The target is the chi subunit of DNA polymerase III, the enzyme that copies the bacterial chromosome, here from Gammaproteobacteria. The site combines helical surface, a short stretch of strand and the neighbouring loops, and it offers aromatic rings, prolines and acidic side chains.

Target sequence: MTHATFYMIDETHLAADNDYLLHFACHQAAMSYRQGQKVYILAESKAQAEHIDEYLWQQEPDNFVPHNLIGEGPRGGSPVEIGWPELRHSGRRGILINLSQHAPNFAVTFSQVIDFVPCDEKLKQLARERYKLYRQAGIQLQTATAPDTP

The starting design is a helical minibinder of 84 residues: DDEIEEDLEIVEEAMRRFRAAGSAEEKKAVKREFRGRLGLILERLKEHGLGPEAYSLLSESAHDPDYFYEALIVMYEALKKLRQ

Predicted structure:
């Protein structure tokens, strides 16, 4: 059974941190790794995936996670892998962090999905569409307010 | 032990590839190719209290790729200590 949480992001989050969503997603990946979970981060684009890759690499030891872009890691992939919509992820993973604008058809293969409701009205509408598609796929849904700091 | 020997081989290969790289772009490509494997090795060394200097060197390598090679040296020496 797949469970998905949509984290609600508002203007106060963005005012405090222009890149809140990316930082929150990376923090969630690090927490999941420390709990023994394998994570797939689905970025919106190759450029965003490369930005996430660099950001995770530059983290201090307490926040560092072994990670790679799809196709560049050890056999079977690192505990955290980063991809974008045109790629297929490798191996089994428990946690999907979806930063892309559309619901991936493979979301049901994960135990947990982390998704987002951004404050931009057009992106918020896309989040509503993802929520609907997840529900139609039988995914158990909940919403939460994102924490003040990522 | 076989895991430590594999780790040493990976770090040695990264060092060879980095030294053979003739341009900044080639060095960047080597760094990207080895990140995932080096990340796993780094976390293993951390579990044994070895190689903490490598983390800051890897972070600084974003600005100067020569810090990447210095990090590899730290990791290599730490792996040798772990083997003993």
């Amino acid at each position: 059974m797949t469970h998905a949480t949509f984290y609600m992001i508002d203007e106060t989050h963005l005012a405090a941190d222009n890149d809140y969503l990316l930082h929150f997603a990376c923090h969630q990946a690090a927490m999941s790794y420390r709990q023994g979970q394998k994570v797939y981060i689905l970025a919106e684009s190759k450029a965003q995936a490369e930005h996430i890759d660099e950001y995770l690499w530059q983290q201090e030891p307490d926040n560092f996670v072994p990670h790679n872009l799809i196709g560049e890691g050890p056999r079977g992939g690192s505990p955290v892998e980063i991809g974008w919509p045109e790629l297929r992820h490798s191996g089994r993973r428990g946690i999907l962090i979806n930063l892309s604008q559309h619901a991936p058809n493979f979301a049901v293969t994960f135990s947990q999905v982390i998704d987002f409701v951004p404050c931009d009205e057009k992106l918020k509408q896309l989040a509503r569409e993802r929520y609907k598609l997840y529900r139609q796929a039988g995914i158990q849904l909940q919403t939460a307010t994102a924490p003040d700091t990522p | 032990d076989d895991e430590i020997e594999e780790d040493l081989e990976i770090v040695e290969e990264a060092m060879r590839r980095f030294r053979a790289a003739g341009s900044a772009e080639e060095k960047k490509a080597v760094k990207r190719e080895f990140r995932g494997r080096l990340g796993l090795i780094l976390e293993r060394l951390k579990e044994h209290g070895l190689g903490p200097e490598a983390y800051s060197l890897l972070s600084e390598s974003a600005h100067d790729p020569d810090y990447f090679y210095e990090a590899l040296i730290v990791m290599y020496e730490a792996l040798k200590k772990l083997r003993q």

All structures and outcomes here are computed, and none has been measured in the laboratory. Each candidate is made from the best design so far, the baseline, and compared with it. Mutations are always in the binder, whose second and third helices face the site.

The first candidate carries R32N and L42R, both in helix 2. R32 forms a salt bridge with target E50 and rests against target E72, while L42 grazes target F64. Predicted binding is weaker, and the binder cannot be placed reliably. Losing a charge pair or putting a charge beside an aromatic patch could each be responsible.

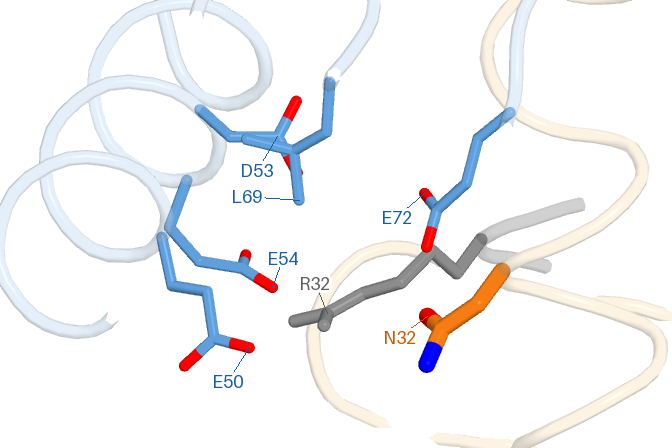
R32N near target E50, D53, E54 and E72, with the old side chain gray, the new one orange and target residues blue. In every panel, a dashed line is a polar contact in that particular model; the text goes by what most predictions agree on, which may be fewer bonds.

Next come E43F and K46W. E43 hydrogen bonds to target Y33, pairs with target R34 and lies against target F64 and P66. K46 reaches the backbone of target P61 but sits near the like charge of target R34. The candidate is predicted to bind more weakly. Its position is uncertain, so we can only guess that the large rings crowd this edge.

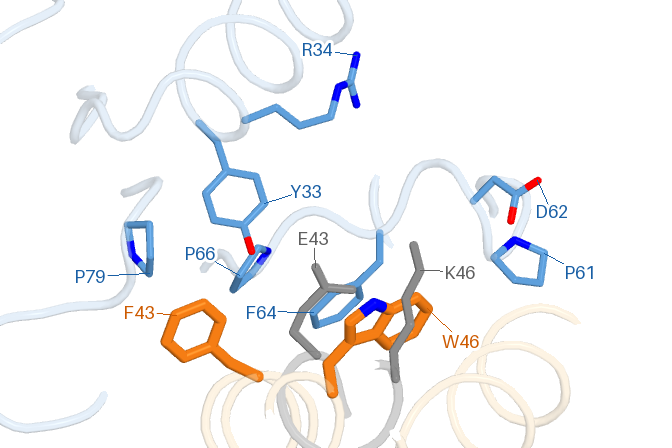
E43F and K46W near target Y33, R34, P61, F64 and P66.

P52R and S56K change helix 3, where neither original residue has a steady target contact. Predicted binding is much stronger, and this becomes the baseline. Both new side chains reach target P61, and R52 forms a salt bridge with target D62. Binder Y55 gains a hydrogen bond to the backbone of target W57, although E43 and K46 lose their links to target R34 and P61. Long, positive side chains probably suit this acidic loop, but the two mutations share the credit.

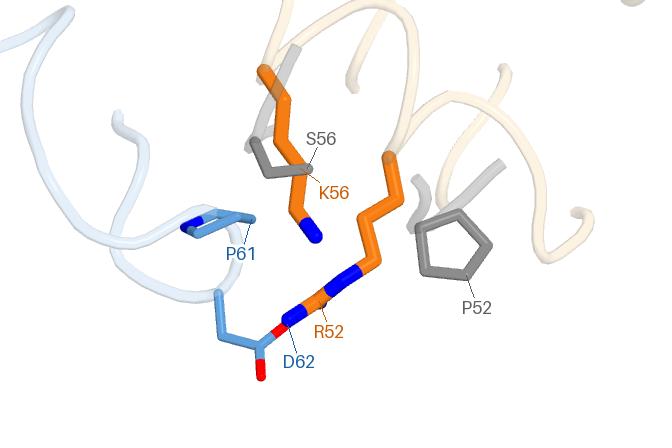
P52R and S56K beside target P61 and D62.

Now consider K46I with A62S. K46 only brushes target P61 and D62, and binder A62 lies loosely by target E54 and Q58. This candidate is predicted to bind more tightly, so both mutations are carried forward. I46 settles against target F64, and S62 hydrogen bonds to target E54 and Q58. Each seems to match its surroundings, a hydrocarbon beside a ring and a hydroxyl beside polar groups.

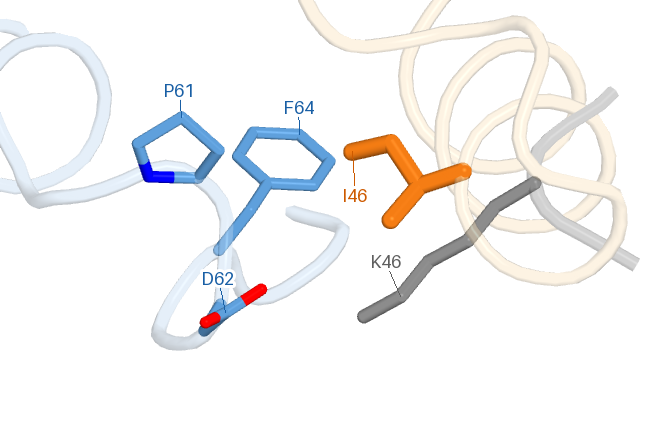
K46I beside target P61, D62 and F64.

R35K is paired with K56S. R35 bridges to target D53 and E54 while lying against target W57, and K56 by now has no steady contact. Predicted binding is much weaker. K35 still meets the tryptophan but loses the salt bridges, and S56 finds no partner. Charge alone appears insufficient at 35: arginine's broad guanidinium group can span neighbouring carboxylates in a way that lysine's amine cannot easily match.

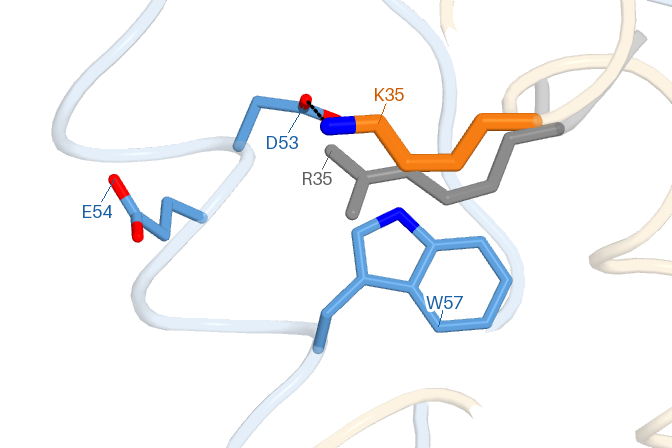
R35K beside target D53, E54 and W57.

The next candidate combines R32H, G39Y, E43L and L58Y. R32 grazes target E72, G39 lies close to target W57, F64 and P66, E43 meets target Y33 and P66, and L58 rests on target W57. It is predicted to bind much more weakly, with no dependable placement. A tyrosine where glycine faces the target may prevent close approach, though any of the mutations could contribute.

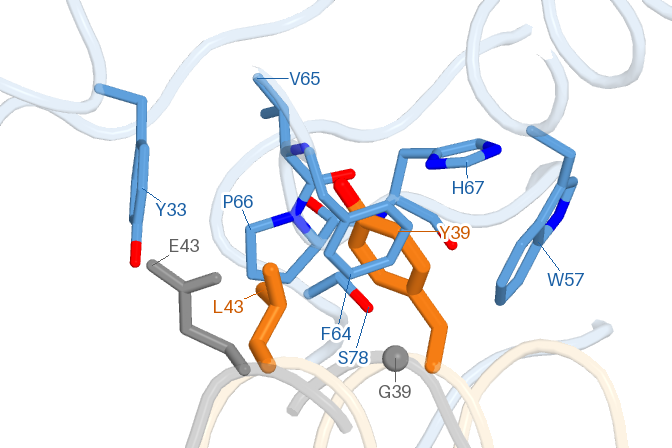
G39Y and E43L, laid onto the baseline's pose, near target Y33, W57, F64 and P66.

R35Q, R37N, L40V and E43D each shorten a side chain in helix 2. R35 holds the target's acidic pair, R37 touches target G73, L40 covers target P66 and P79, and E43 bonds to target Y33. Much weaker binding is predicted. D43 keeps that bond and N37 meets target P74, but Q35 makes no salt bridges and V40 hardly reaches the prolines. Binder S62 also loses its hydrogen bonds, suggesting a wider loosening.

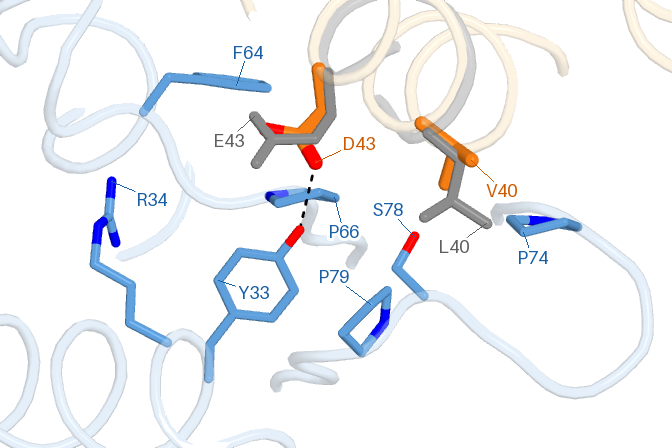
E43D and L40V near target Y33, F64, P66 and P79.

Another candidate takes R35I, L40I and E43S, which have the same starting contacts, and adds L58F over target W57. Predicted binding is weaker. I35 and F58 both touch the tryptophan, I40 shifts to target P74, and S43 lies against target F64 and P66. The salt bridges and the bond to target Y33 are gone, and the nonpolar contacts apparently do not compensate.

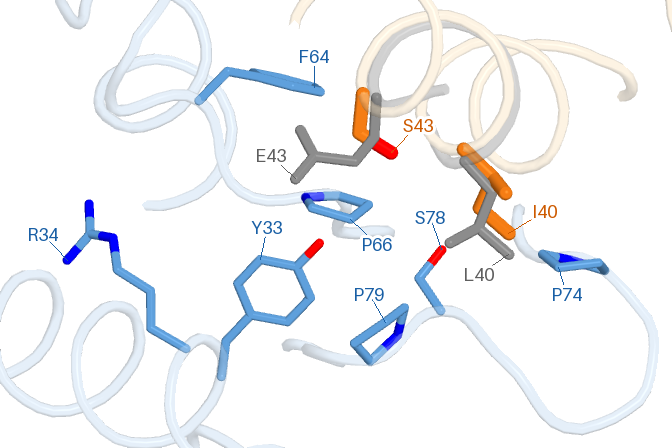
E43S and L40I near target Y33, F64, P66, P74 and P79.

R35Y comes with Y55I. Along with the salt-bridging arginine, this replaces a tyrosine that lies along target W57, Q59, E60, P61 and F64 and hydrogen bonds to the backbone of target W57 and Q59. The pair is predicted to bind more weakly. Y35 retains only the tryptophan contact, and I55 only target P61 and F64. Binder R32 picks up target D53, but this seemingly falls short of replacing the lost polar contacts.

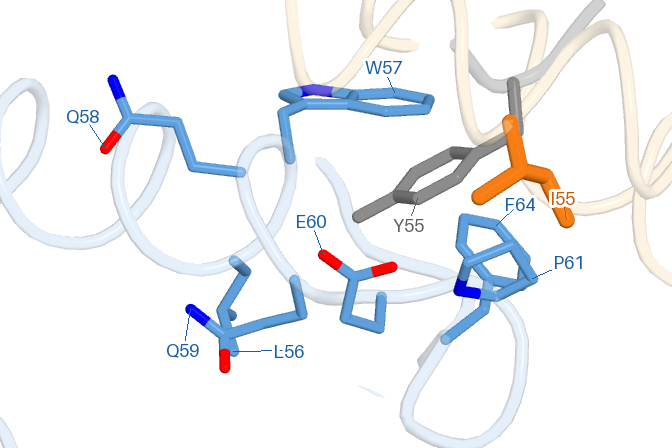
Y55I beside target W57, Q59, E60, P61 and F64.

G36A and Y55F add a methyl group and remove a hydroxyl. G36 sits near target H67, N68 and the loop around target G73, while Y55 bonds to the target backbone. Predicted binding becomes much weaker. A36 touches target N68, and F55 keeps most of the ring contacts but cannot make the hydrogen bonds. Binder R35 also loses target D53. The missing hydroxyl is a plausible cause, although it is not tested alone.

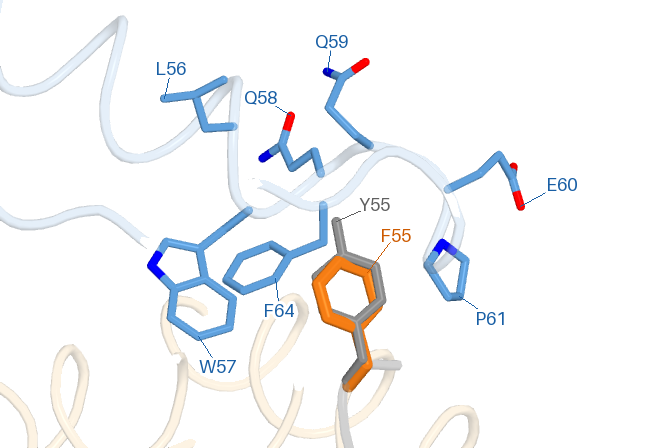
Y55F beside target W57, Q59, P61 and F64.

G36K changes the same closely placed glycine, together with S62T, whose serine bonds to target E54 and Q58. This candidate is predicted to bind much more weakly and has no reliable docked position. Lysine may be too long for the space at 36, or threonine's extra methyl may disturb the geometry at 62.

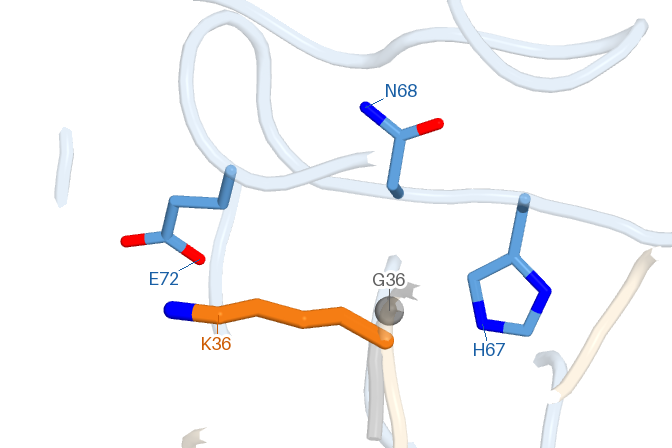
G36K near target H67, N68 and E72.

Next are L40V, L42P, E43I and L58M. L40 covers target P66 and P79, L42 meets target W57 and F64, E43 bonds to target Y33, and L58 rests on the tryptophan. Predicted binding is much weaker. V40 keeps only target P66, P42 only target F64, and I43 makes only nonpolar contacts, while M58 stays on target W57. Proline lacks a backbone NH and may distort helix 2, which would fit binder I46 losing target F64.

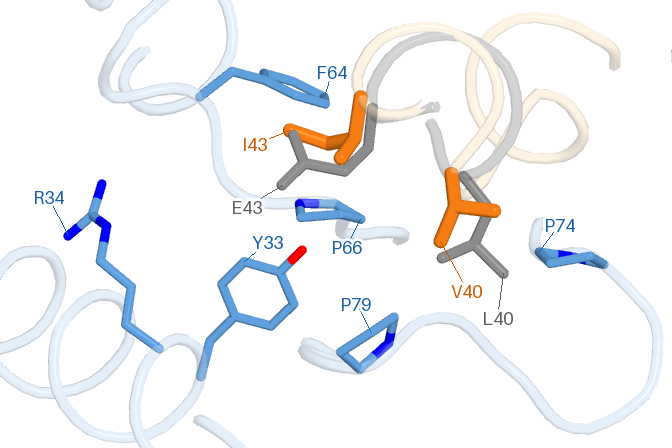
E43I and L40V near target Y33, F64, P66 and P79.

I10L, L40M, E47K and L58M span all three helices. I10 and E47 have no steady target contact, L40 lies on target P66 and P79, and L58 on target W57. The candidate is predicted to bind more tightly and becomes the baseline. The methionines keep the leucines' partners, K47 grazes target Y33, and L10 stays clear of the target. Binder E43 gains target F64 as L42 loses it, and S62 draws against target E54. Flexible methionines may fit better, but these small shifts do not clearly explain the gain.

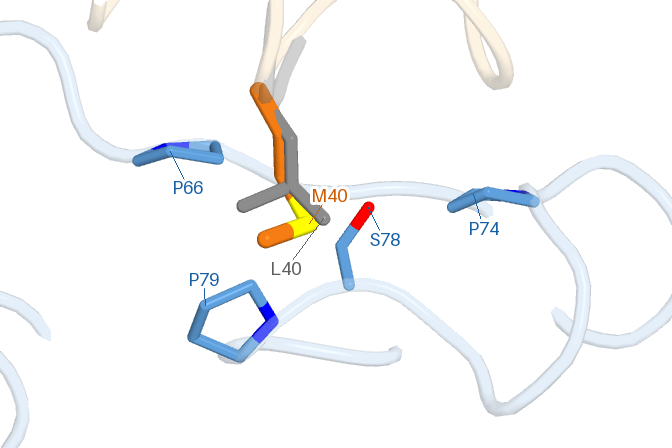
L40M beside target P66, P74, S78 and P79.

R35G, R37F, R52N and S62H come together. R35 pairs with target D53 and E54, R37 touches target G73, R52 pairs with target D62, and S62 bonds to target E54 and Q58. Much weaker binding is predicted. F37 spreads onto target P74 and H62 keeps the bond to target E54, but neither G35 nor N52 can form a salt bridge. Giving up so much charge pairing probably outweighs the added ring contact.

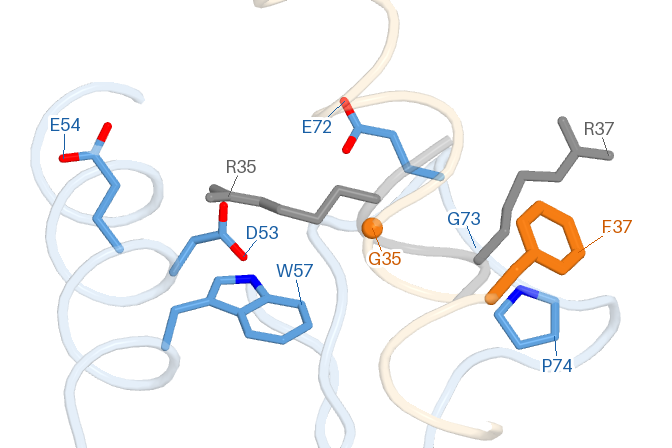
R37F and R35G near target D53, E54, W57, G73 and P74.

R35M and I46V alter the arginine at the target's acidic pair and the isoleucine on target F64. The result is predicted to bind much more weakly. M35 lies on target W57 without salt bridges, and V46 meets target P61 instead of F64. Every replacement at 35 has forfeited those bridges and come with weaker predicted binding, which points to arginine even though other mutations were always present.

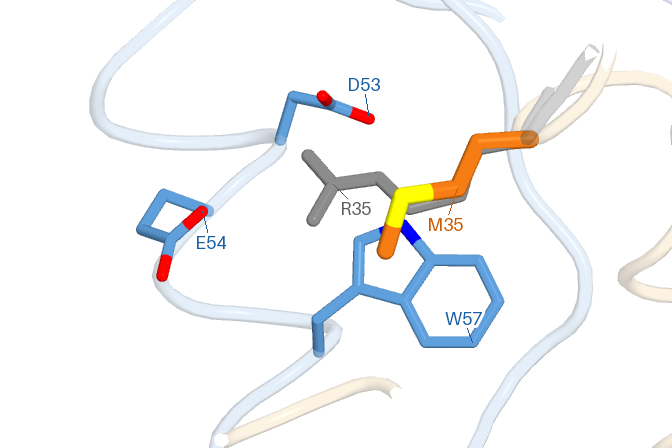
R35M beside target D53, E54 and W57.

Now take R32E, M40D, I46L and R52Y. R32 grazes target E72, M40 covers target P66 and P79, I46 meets target F64, and R52 pairs with target D62. Predicted binding is far weaker. L46 keeps its partner, but D40 scarcely reaches the prolines, Y52 trades the salt bridge for a hydrogen bond, and E32 lies near target E72. Added negative charge probably suits neither the proline patch nor the acidic surface around it.

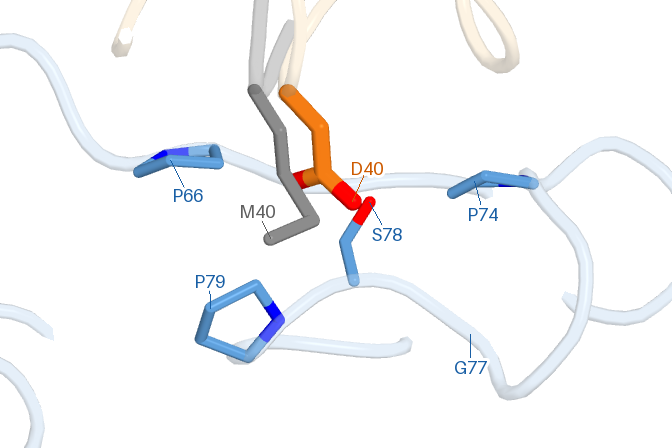
M40D beside target P66, P74, S78 and P79.

R32Q is tried with E43L. R32 has only its glancing contact with target E72, whereas E43 bonds to target Y33 and also lies against target F64 and P66. Predicted binding is about the same, and the baseline stays. Q32 gains a hydrogen bond to target E72, while L43 keeps only target P66. Either the changes offset each other or neither matters much here.

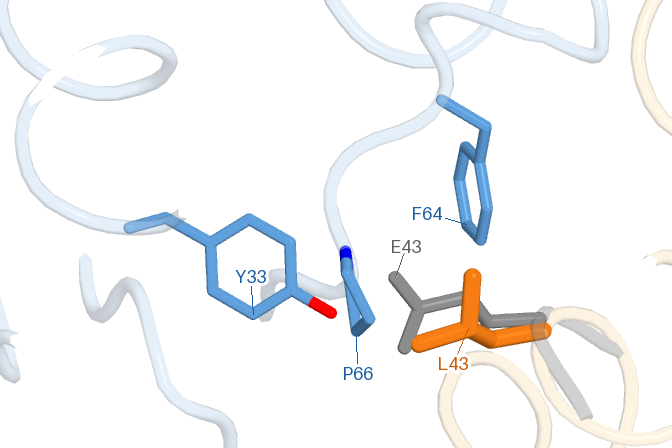
E43L near target Y33, F64 and P66.

G36A returns with S62A, changing the glycine near target N68 and the serine bonded to target E54 and Q58. Predicted binding is essentially unchanged, so neither is kept. A36 touches target N68, and A62 gives up the hydrogen bonds. A methyl group seems to fit at 36, which casts more suspicion on Y55F in the earlier pairing. The serine's bonds also look dispensable in this setting.

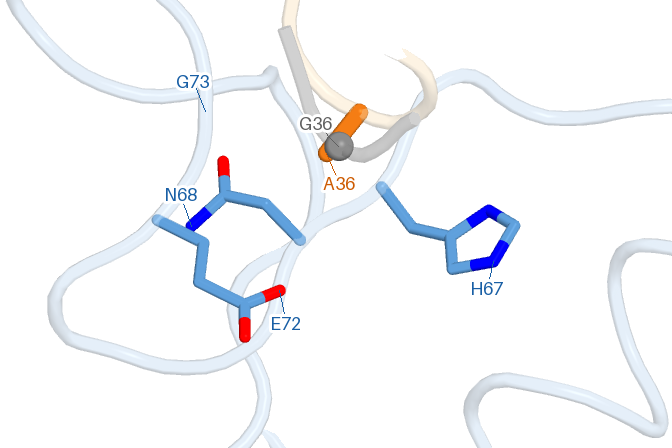
G36A near target H67, N68, E72 and G73.

The following candidate repeats G36A and S62A and adds E43R and S59R. E43 bonds to target Y33, and binder S59 bonds to the backbone of target W57 and, through its own backbone, to target Q58. It is predicted to bind about as tightly as the baseline, which stands. The alanines behave as before. R43 reaches the backbone of target D62 and F64, and R59 bonds to the backbone of target Q59 and pairs with target E60. These contacts may simply replace those lost, including the bond to target Y33.

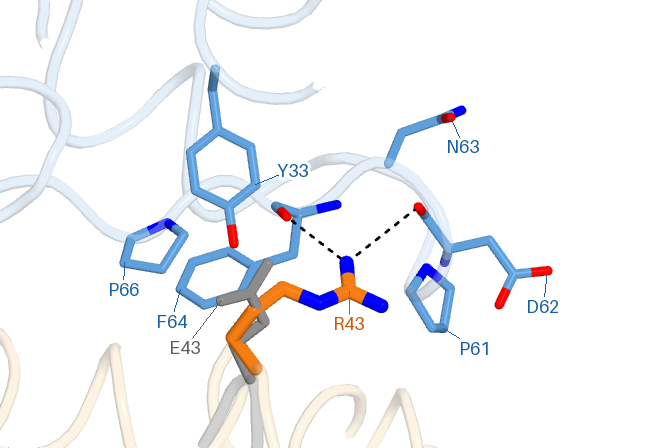
E43R beside target Y33, D62, F64 and P66.

The best design overall carries I10L, L40M, K46I, E47K, P52R, S56K, L58M and A62S. It is predicted to bind much more tightly than the start, with a confidently modelled interface.

Its sequence is: DDEIEEDLELVEEAMRRFRAAGSAEEKKAVKREFRGRLGMILERLIKHGLGREAYKLMSESSHDPDYFYEALIVMYEALKKLRQ

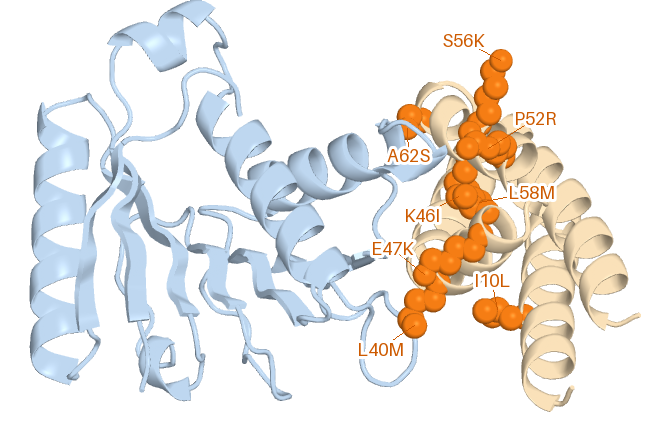
The whole final complex, with the target pale blue, the binder pale orange and the side chains that differ from the start as orange spheres.

The predictions favor a binder that covers the target's aromatic rings and prolines while pairing with the acids beside them. The clearest preferences are arginine at 35, for target D53, E54 and W57, and tyrosine at 55, whose ring follows the loop while its hydroxyl bonds to the backbone. Arginine at 52 suits target P61 and D62. Medium-sized nonpolar side chains fill the rest: methionine at 40 on target P66 and P79, isoleucine at 46 on target F64, and leucine at 42 and methionine at 58 on target W57.

Positions 32, 43, 59 and 62 appear more forgiving. Since the mutations always come in groups, the warnings are inferences, but the predictions favor avoiding bulk at 36 and 39, short or acidic side chains at 40, proline within helix 2, and any change that gives up the salt bridges of R35 or the hydroxyl of Y55.